User: The target is a cupin domain-containing protein from Pseudonocardia sp.

Target sequence: MTETAWGRRIVRAAARTAAAPLTGSESAQQVHTVVFPPGKRDRARRCEHHESAIYVLQGECELWSGDRLGQHDLVSAGDVVLLAPGVPRLLANRSVTAPLSIAVAVHSSERDCVVLMPELDQLVL

Starting binder: MTLEELIKEIDKSDDPVEIPVRPKKPGINDVELRTENGIFPAKLSLKDVKRLQRHALRRADKLAKIRGKSLNQ

This is the structural model for those sequences.
Amino acid sequence: MTETAWGRRIVRAAARTAAAPLTGSESAQQVHTVVFPPGKRDRARRCEHHESAIYVLQGECELWSGDRLGQHDLVSAGDVVLLAPGVPRLLANRSVTAPLSIAVAVHSSERDCVVLMPELDQLVL
Amino acid sequence: MTLEELIKEIDKSDDPVEIPVRPKKPGINDVELRTENGIFPAKLSLKDVKRLQRHALRRADKLAKIRGKSLNQ
């Protein structure tokens, strides 16, 4: 219930089935597809100016978020992650047998929203 | 770059790939394929964007099957 105060919210697939289409679509004008082979992770980053919506399309996503990546969540296909502007995040596929595919909806008016945070990369093994 | 060249770049990578897509005009999308080897810009139709996305997933699924087979032995 305090997830919005920490800038991270997860909407589970069961809750979405009752509601209808994904939130944030009116502010998102482009979608980035990211595909993670087994055992791979991205680099820590934040989006300075816009809310991020991360849609898990296939597989299981390990999410670390917040200051010093202190919040950890497992996000399944059909779930949506909402992150407030500036909230650090790192995504990983820890499955050794299955790919992870996600779609990230971003505001199309800001190409340079994303800031890499290499100082956080080593906090997640 | 062409779709075919981007597909070849995906096949060179075992790391995550990212496919930002920015619509420019009807039928034209600016694409930046991002891999461990660099950023590869292209202008693609939506059809070709979808082909690129599907290829990335097929590549990752192939890698998953190889790893799963090794673990089962």

Reply: Every structure and binding effect described here is a computed prediction, not a measurement.

User: What does Asp61Glu do in the binder's second helix?

Reply: The modelled interaction gets stronger. Asp61 only grazes the target's Pro99, whereas glutamate rests against it and hydrogen-bonds to the target's Gln58. The extra methylene probably supplies the reach. This mutant becomes the template.

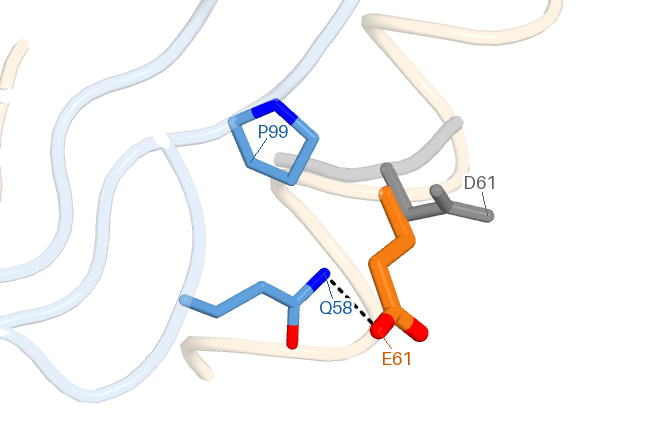
Asp61Glu beside Gln58 and Pro99, with the old side chain gray, the new one orange and target residues blue. Throughout, dashed lines are the polar contacts of just the one model drawn; the description keeps to bonds found in a majority of the models.

User: What about Ile19Val with Leu57Asn?

Reply: The mutant ranks far worse and cannot be placed reliably. In the template, Ile19 in the first strand pairs its backbone with the target's Thr33, and Leu57 in the second helix leans on the target's Gln58. Both replacements remove hydrophobic surface, but their effects cannot be separated. The template stays.

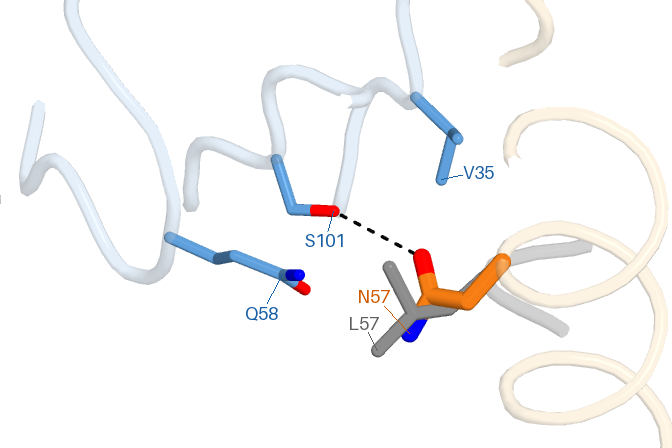
Leu57Asn near the target's Val35, Gln58 and Ser101.

User: And Val17Leu with Leu71Arg?

Reply: This scores far below the template, with no trustworthy arrangement. Val17 normally makes backbone hydrogen bonding with the target's Val35, while helical Leu71 touches the target's Val96. Leucine favors strands less than valine, and arginine brings charge to a nonpolar contact, so either could be responsible.

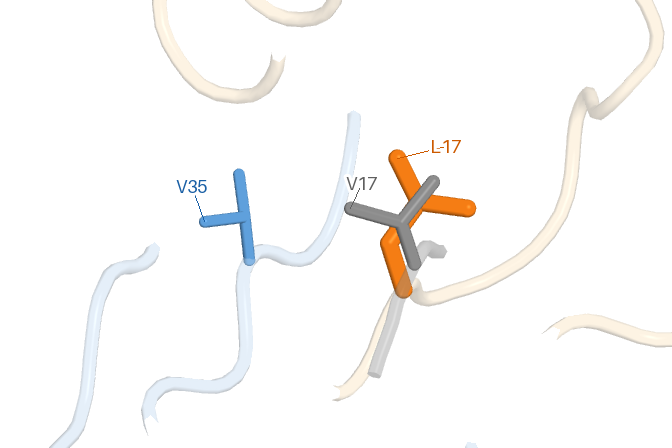
Val17Leu beside the target's Val35.

User: How does Leu57Lys fare alone?

Reply: The modelled interaction gets much weaker, and the binder's position becomes uncertain. Leucine's fit against the target's Gln58 seems to need a nonpolar side chain, which would also fit the asparagine result. Leu57 is kept.

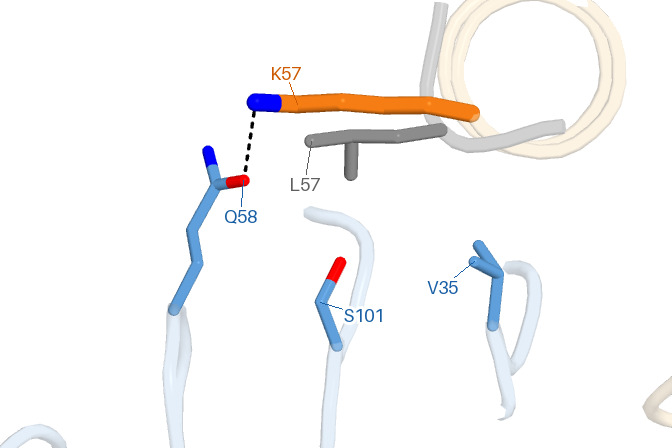
Leu57Lys near the target's Val35, Gln58 and Ser101.

User: What happens with Glu18Ile in the first strand?

Reply: It ranks far worse, and no dependable complex emerges. Glu18 lies against the target's Val34 and forms a salt bridge with its Arg45. Isoleucine cannot make that bridge, which may be costly in this template.

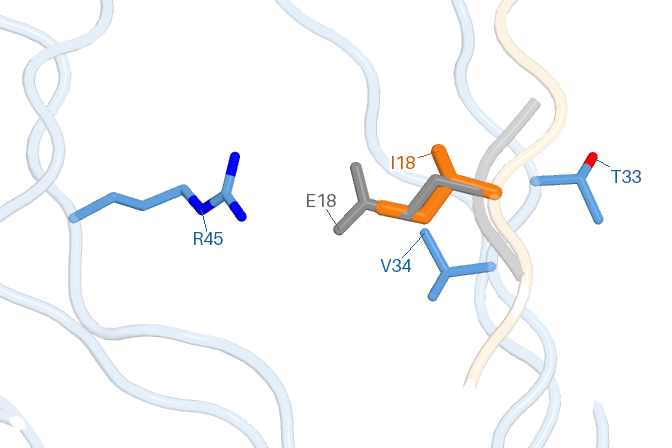
Glu18Ile near the target's Thr33, Val34 and Arg45.

User: Suppose it is Glu18Trp, together with Leu71Met?

Reply: That scores below the template. Tryptophan covers the target's His32 and Val34 but gives up the Arg45 bridge, and Met71 does not hold leucine's contact with the target's Val96. Either loss may contribute, and neither replacement is kept.

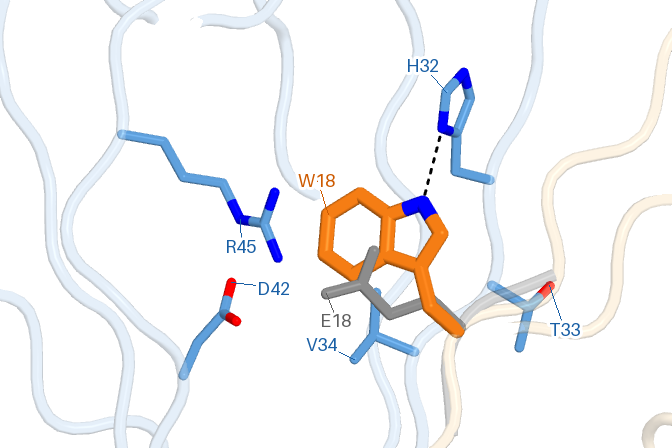
Glu18Trp among the target's His32, Val34, Asp42 and Arg45.

User: What does Leu63Phe do in the second helix?

Reply: The modelled interaction weakens sharply, leaving the docking unresolved. Leu63 sits against Pro37 in a target loop, where a rigid aromatic ring may be too bulky.

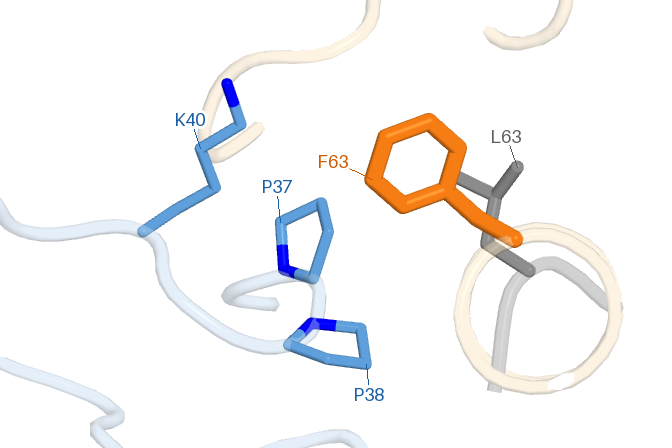
Leu63Phe near the target's Pro37, Pro38 and Lys40.

User: And Glu32Lys with Ala64Asp?

Reply: The pair ranks worse. Glu32, in the second strand, has a salt bridge to the target's Arg111, while lysine finds no lasting partner. Helical Ala64 nestles against the target's Pro38 and Ala98, but aspartate merely brushes Val96. The binder's Leu71 also leaves Val96, and its Arg22 moves away from Arg111. Reversing one charge and adding another at a snug nonpolar site could both hurt.

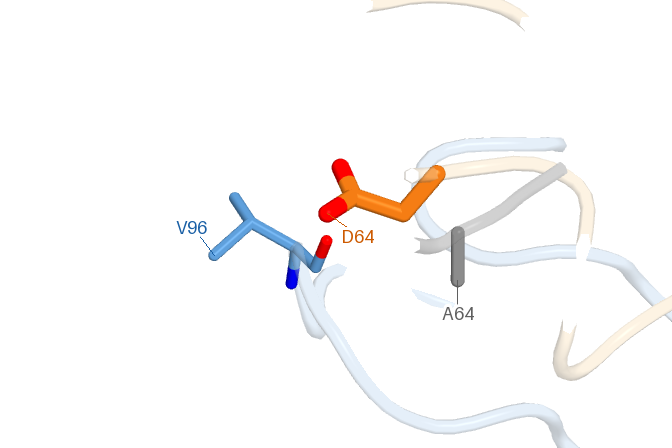
Ala64Asp near the target's Val96, with the old binder superimposed on the new pose.

User: How about Gln53Leu with Leu63Ile?

Reply: This falls far below the template, without a credible placement. In the second helix, Gln53 ordinarily touches and hydrogen-bonds to the target's Thr33. Leucine cannot form that bond, and isoleucine changes the shape offered to the target's Pro37. Their shares of the loss are unknown.

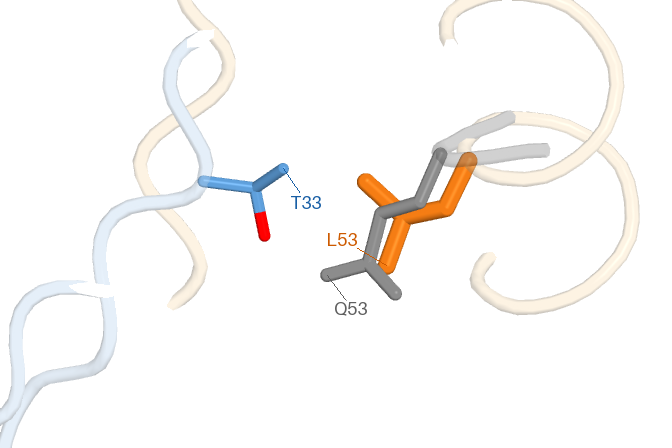
Gln53Leu beside the target's Thr33, with the mutant overlaid on the template's pose.

User: What does Val17Ile give?

Reply: It ranks about level with the template. Backbone pairing with the target's Val35 persists, plausibly because isoleucine is beta-branched like valine and suits a strand. The binder's Glu32 loses its bridge to Arg111 without an evident net cost. Val17 stays.

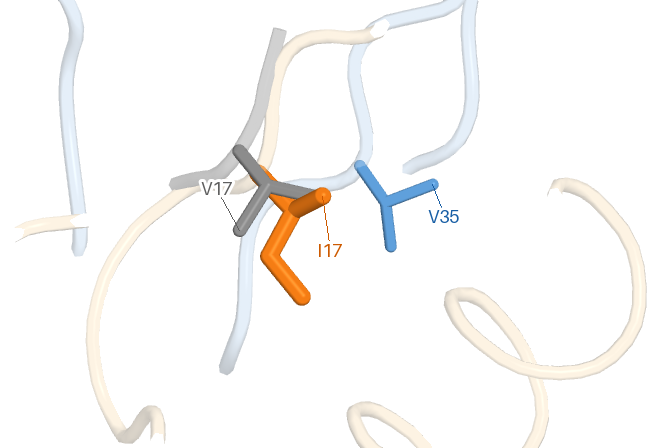
Val17Ile beside the target's Val35.

User: And Arg22Ala, in the first strand?

Reply: The modelled interaction gets much weaker. Arg22 lies near the target's Arg111, a like charge, and alanine makes no stable contact. The binder's Val21 gains packing on the target's Val31, but Pro16 leaves Pro37, Pro20 leaves His32, and Glu32 loses Arg111. Removing repulsion should help, so charge does not explain this. Arginine may instead help position the strand.

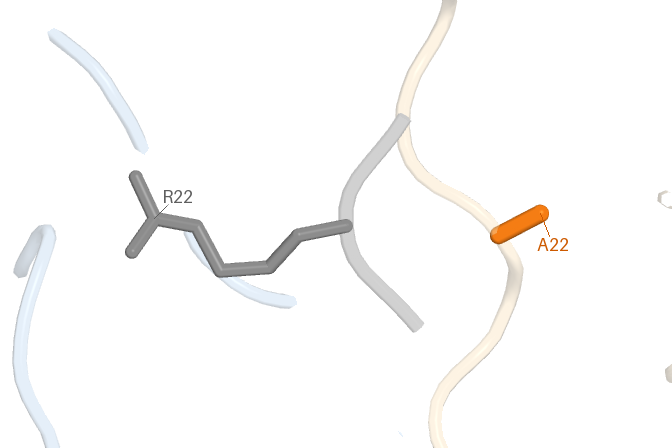
Arg22Ala, with the old binder superimposed on the new pose.

User: What about Asp15Ala with Glu18Ser?

Reply: The mutant scores below the template. Asp15, in the loop before the first strand, loses its salt bridge to the target's Lys40, and alanine just skims Pro37. Ser18 only grazes the target's His32, Thr33 and Val34, with no Arg45 bridge. The binder's Pro16 also slips off Pro37, and Arg22 leaves Arg111. The short side chains probably offer too little in return for the lost bridges.

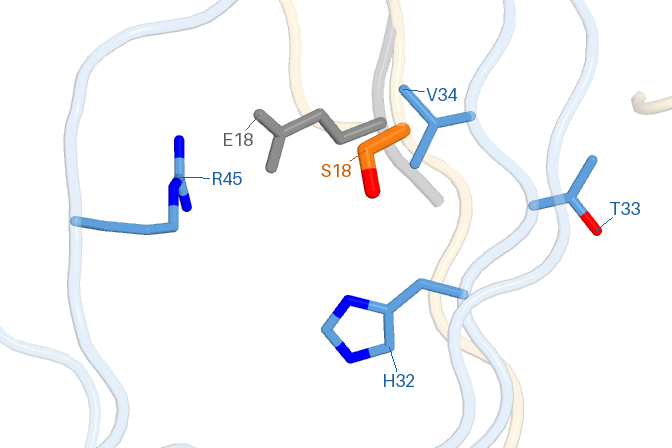
Glu18Ser near the target's His32, Thr33, Val34 and Arg45.

User: How do Pro16Val and His55Lys fare?

Reply: Together they rank better and give the new template. In the loop, Val16 keeps proline's contacts with the target's Phe36 and Lys40, though not Pro37. Helical position 55 has no persistent target contact before or after. The binder's Asp15 loses its Lys40 bridge, and Glu18 approaches the target's like-charged Asp42. These contacts do not explain the gain. Valine may ease entry into the strand, but neither replacement is tested alone.

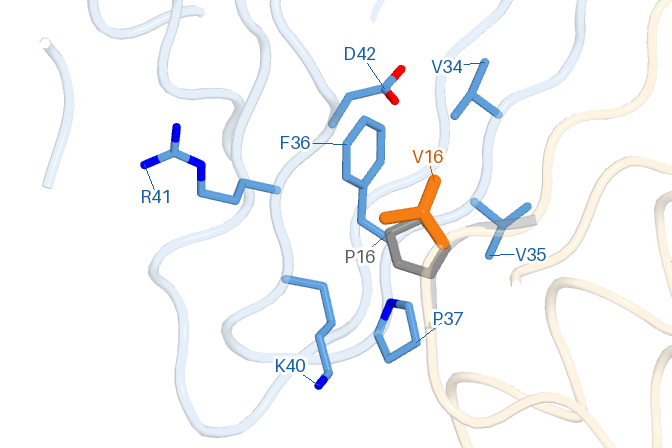
Pro16Val near the target's Phe36, Pro37, Lys40 and Arg41.

User: And Asp14Gln with Asp30Glu?

Reply: The modelled interaction is essentially unchanged. Loop position 14 still only brushes the target's Pro37 and Lys40. In the second strand, Glu30 turns a glancing contact with the target's Arg111 into a salt bridge, while the binder's Ala56 loses contact with Val35. Gain and loss may cancel, and the template stays.

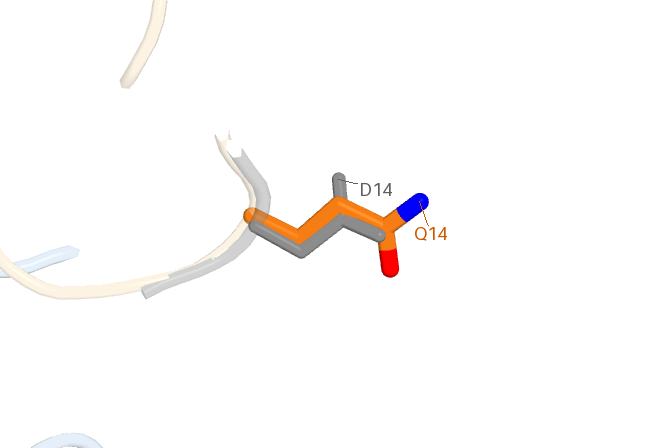
Asp14Gln, with no target residue close enough to be drawn.

User: What does Ile19Gln with Val21Ser do?

Reply: It ranks far worse, with no convincing bound position. The original residues pair through their backbones with the target's Thr33 and Val31. Polar replacements could still form those bonds, so the loss may reflect poorer strand stability or side-chain packing.

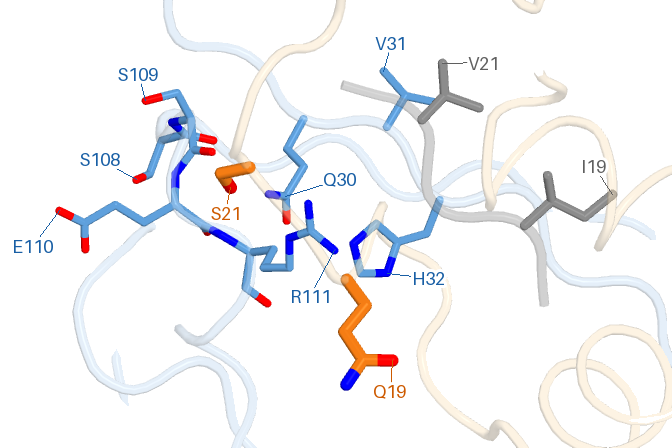
Ile19Gln and Val21Ser near the target's Val31, His32 and Arg111, with the mutant overlaid on the template's pose.

User: What about Val16Trp with Ala60Val?

Reply: The mutant scores far below the template, and its orientation is unclear. Val16 fits against the target's Phe36 and Lys40, and helical Ala60 against its Pro37. Both replacements add bulk around the same target loop, so crowding by either is plausible.

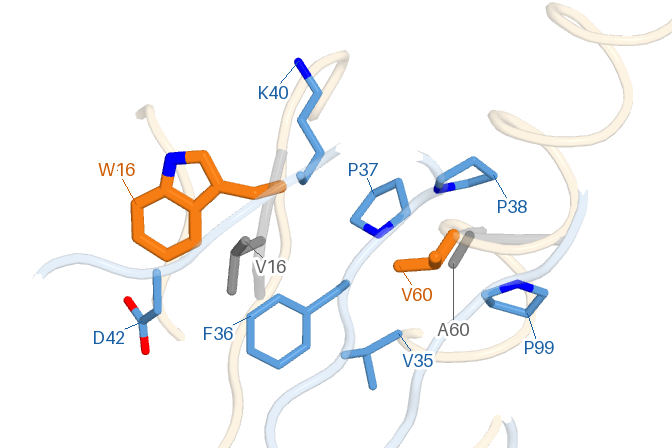
Val16Trp and Ala60Val near the target's Phe36, Pro37 and Lys40, with the mutant overlaid on the template's pose.

User: And Glu18Ile with Pro20Ile?

Reply: The modelled interaction gets stronger, and both replacements are kept. Ile18 retains contact with the target's Val34, giving up the His32 hydrogen bond and Arg45 bridge but also the repulsion from Asp42. Ile20 rests on His32 as proline did, and the binder's Arg22 gains a hydrogen bond to Arg111's backbone. Replacing proline may regularize the strand. Glu18Ile alone ranks far worse in the earlier template, so its effect seems to depend on context, whether Ile20 or the intervening Pro16Val and His55Lys.

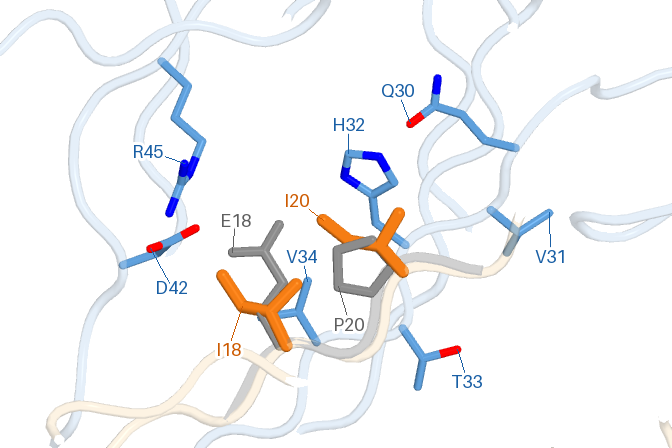
Glu18Ile and Pro20Ile near the target's His32, Val34, Asp42 and Arg45.

User: Which design is best overall?

Reply: This last mutant, carrying Pro16Val, Glu18Ile, Pro20Ile, His55Lys and Asp61Glu. It ranks far better than the start, with a confidently predicted interface.

Final sequence: MTLEELIKEIDKSDDVVIIIVRPKKPGINDVELRTENGIFPAKLSLKDVKRLQRKALRRAEKLAKIRGKSLNQ

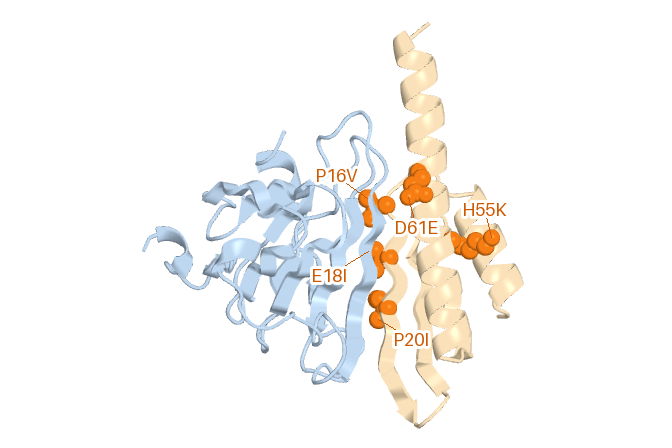
The final complex, with the target pale blue, the binder pale orange and side chains that differ from the start as orange spheres.

User: What does this target want from a binder?

Reply: The predictions favor a beta-branched, hydrophobic strand. Binder Val17, Ile19 and Val21 pair with the target's Val35, Thr33 and Val31, while Val16, Ile18 and Ile20 cover its Phe36, Val34 and His32. Ile18 is favored only alongside the other replacements. Binder Arg22 and Glu32 meet the target's Arg111.

On the helix, they favor Gln53 hydrogen-bonding to the target's Thr33, nonpolar Leu57 against Gln58 and Pro99, and small Ala60 and Ala64 with Leu63 around Pro37 and Pro38. Glutamate beats aspartate at binder position 61, although its contacts are not evident in the final model.

They disfavor lysine at binder position 57, phenylalanine at 63 and alanine at 22. On evidence from paired replacements only, they also disfavor polar residues at 19 and 21, extra bulk at 16 and 60, and charge at 64.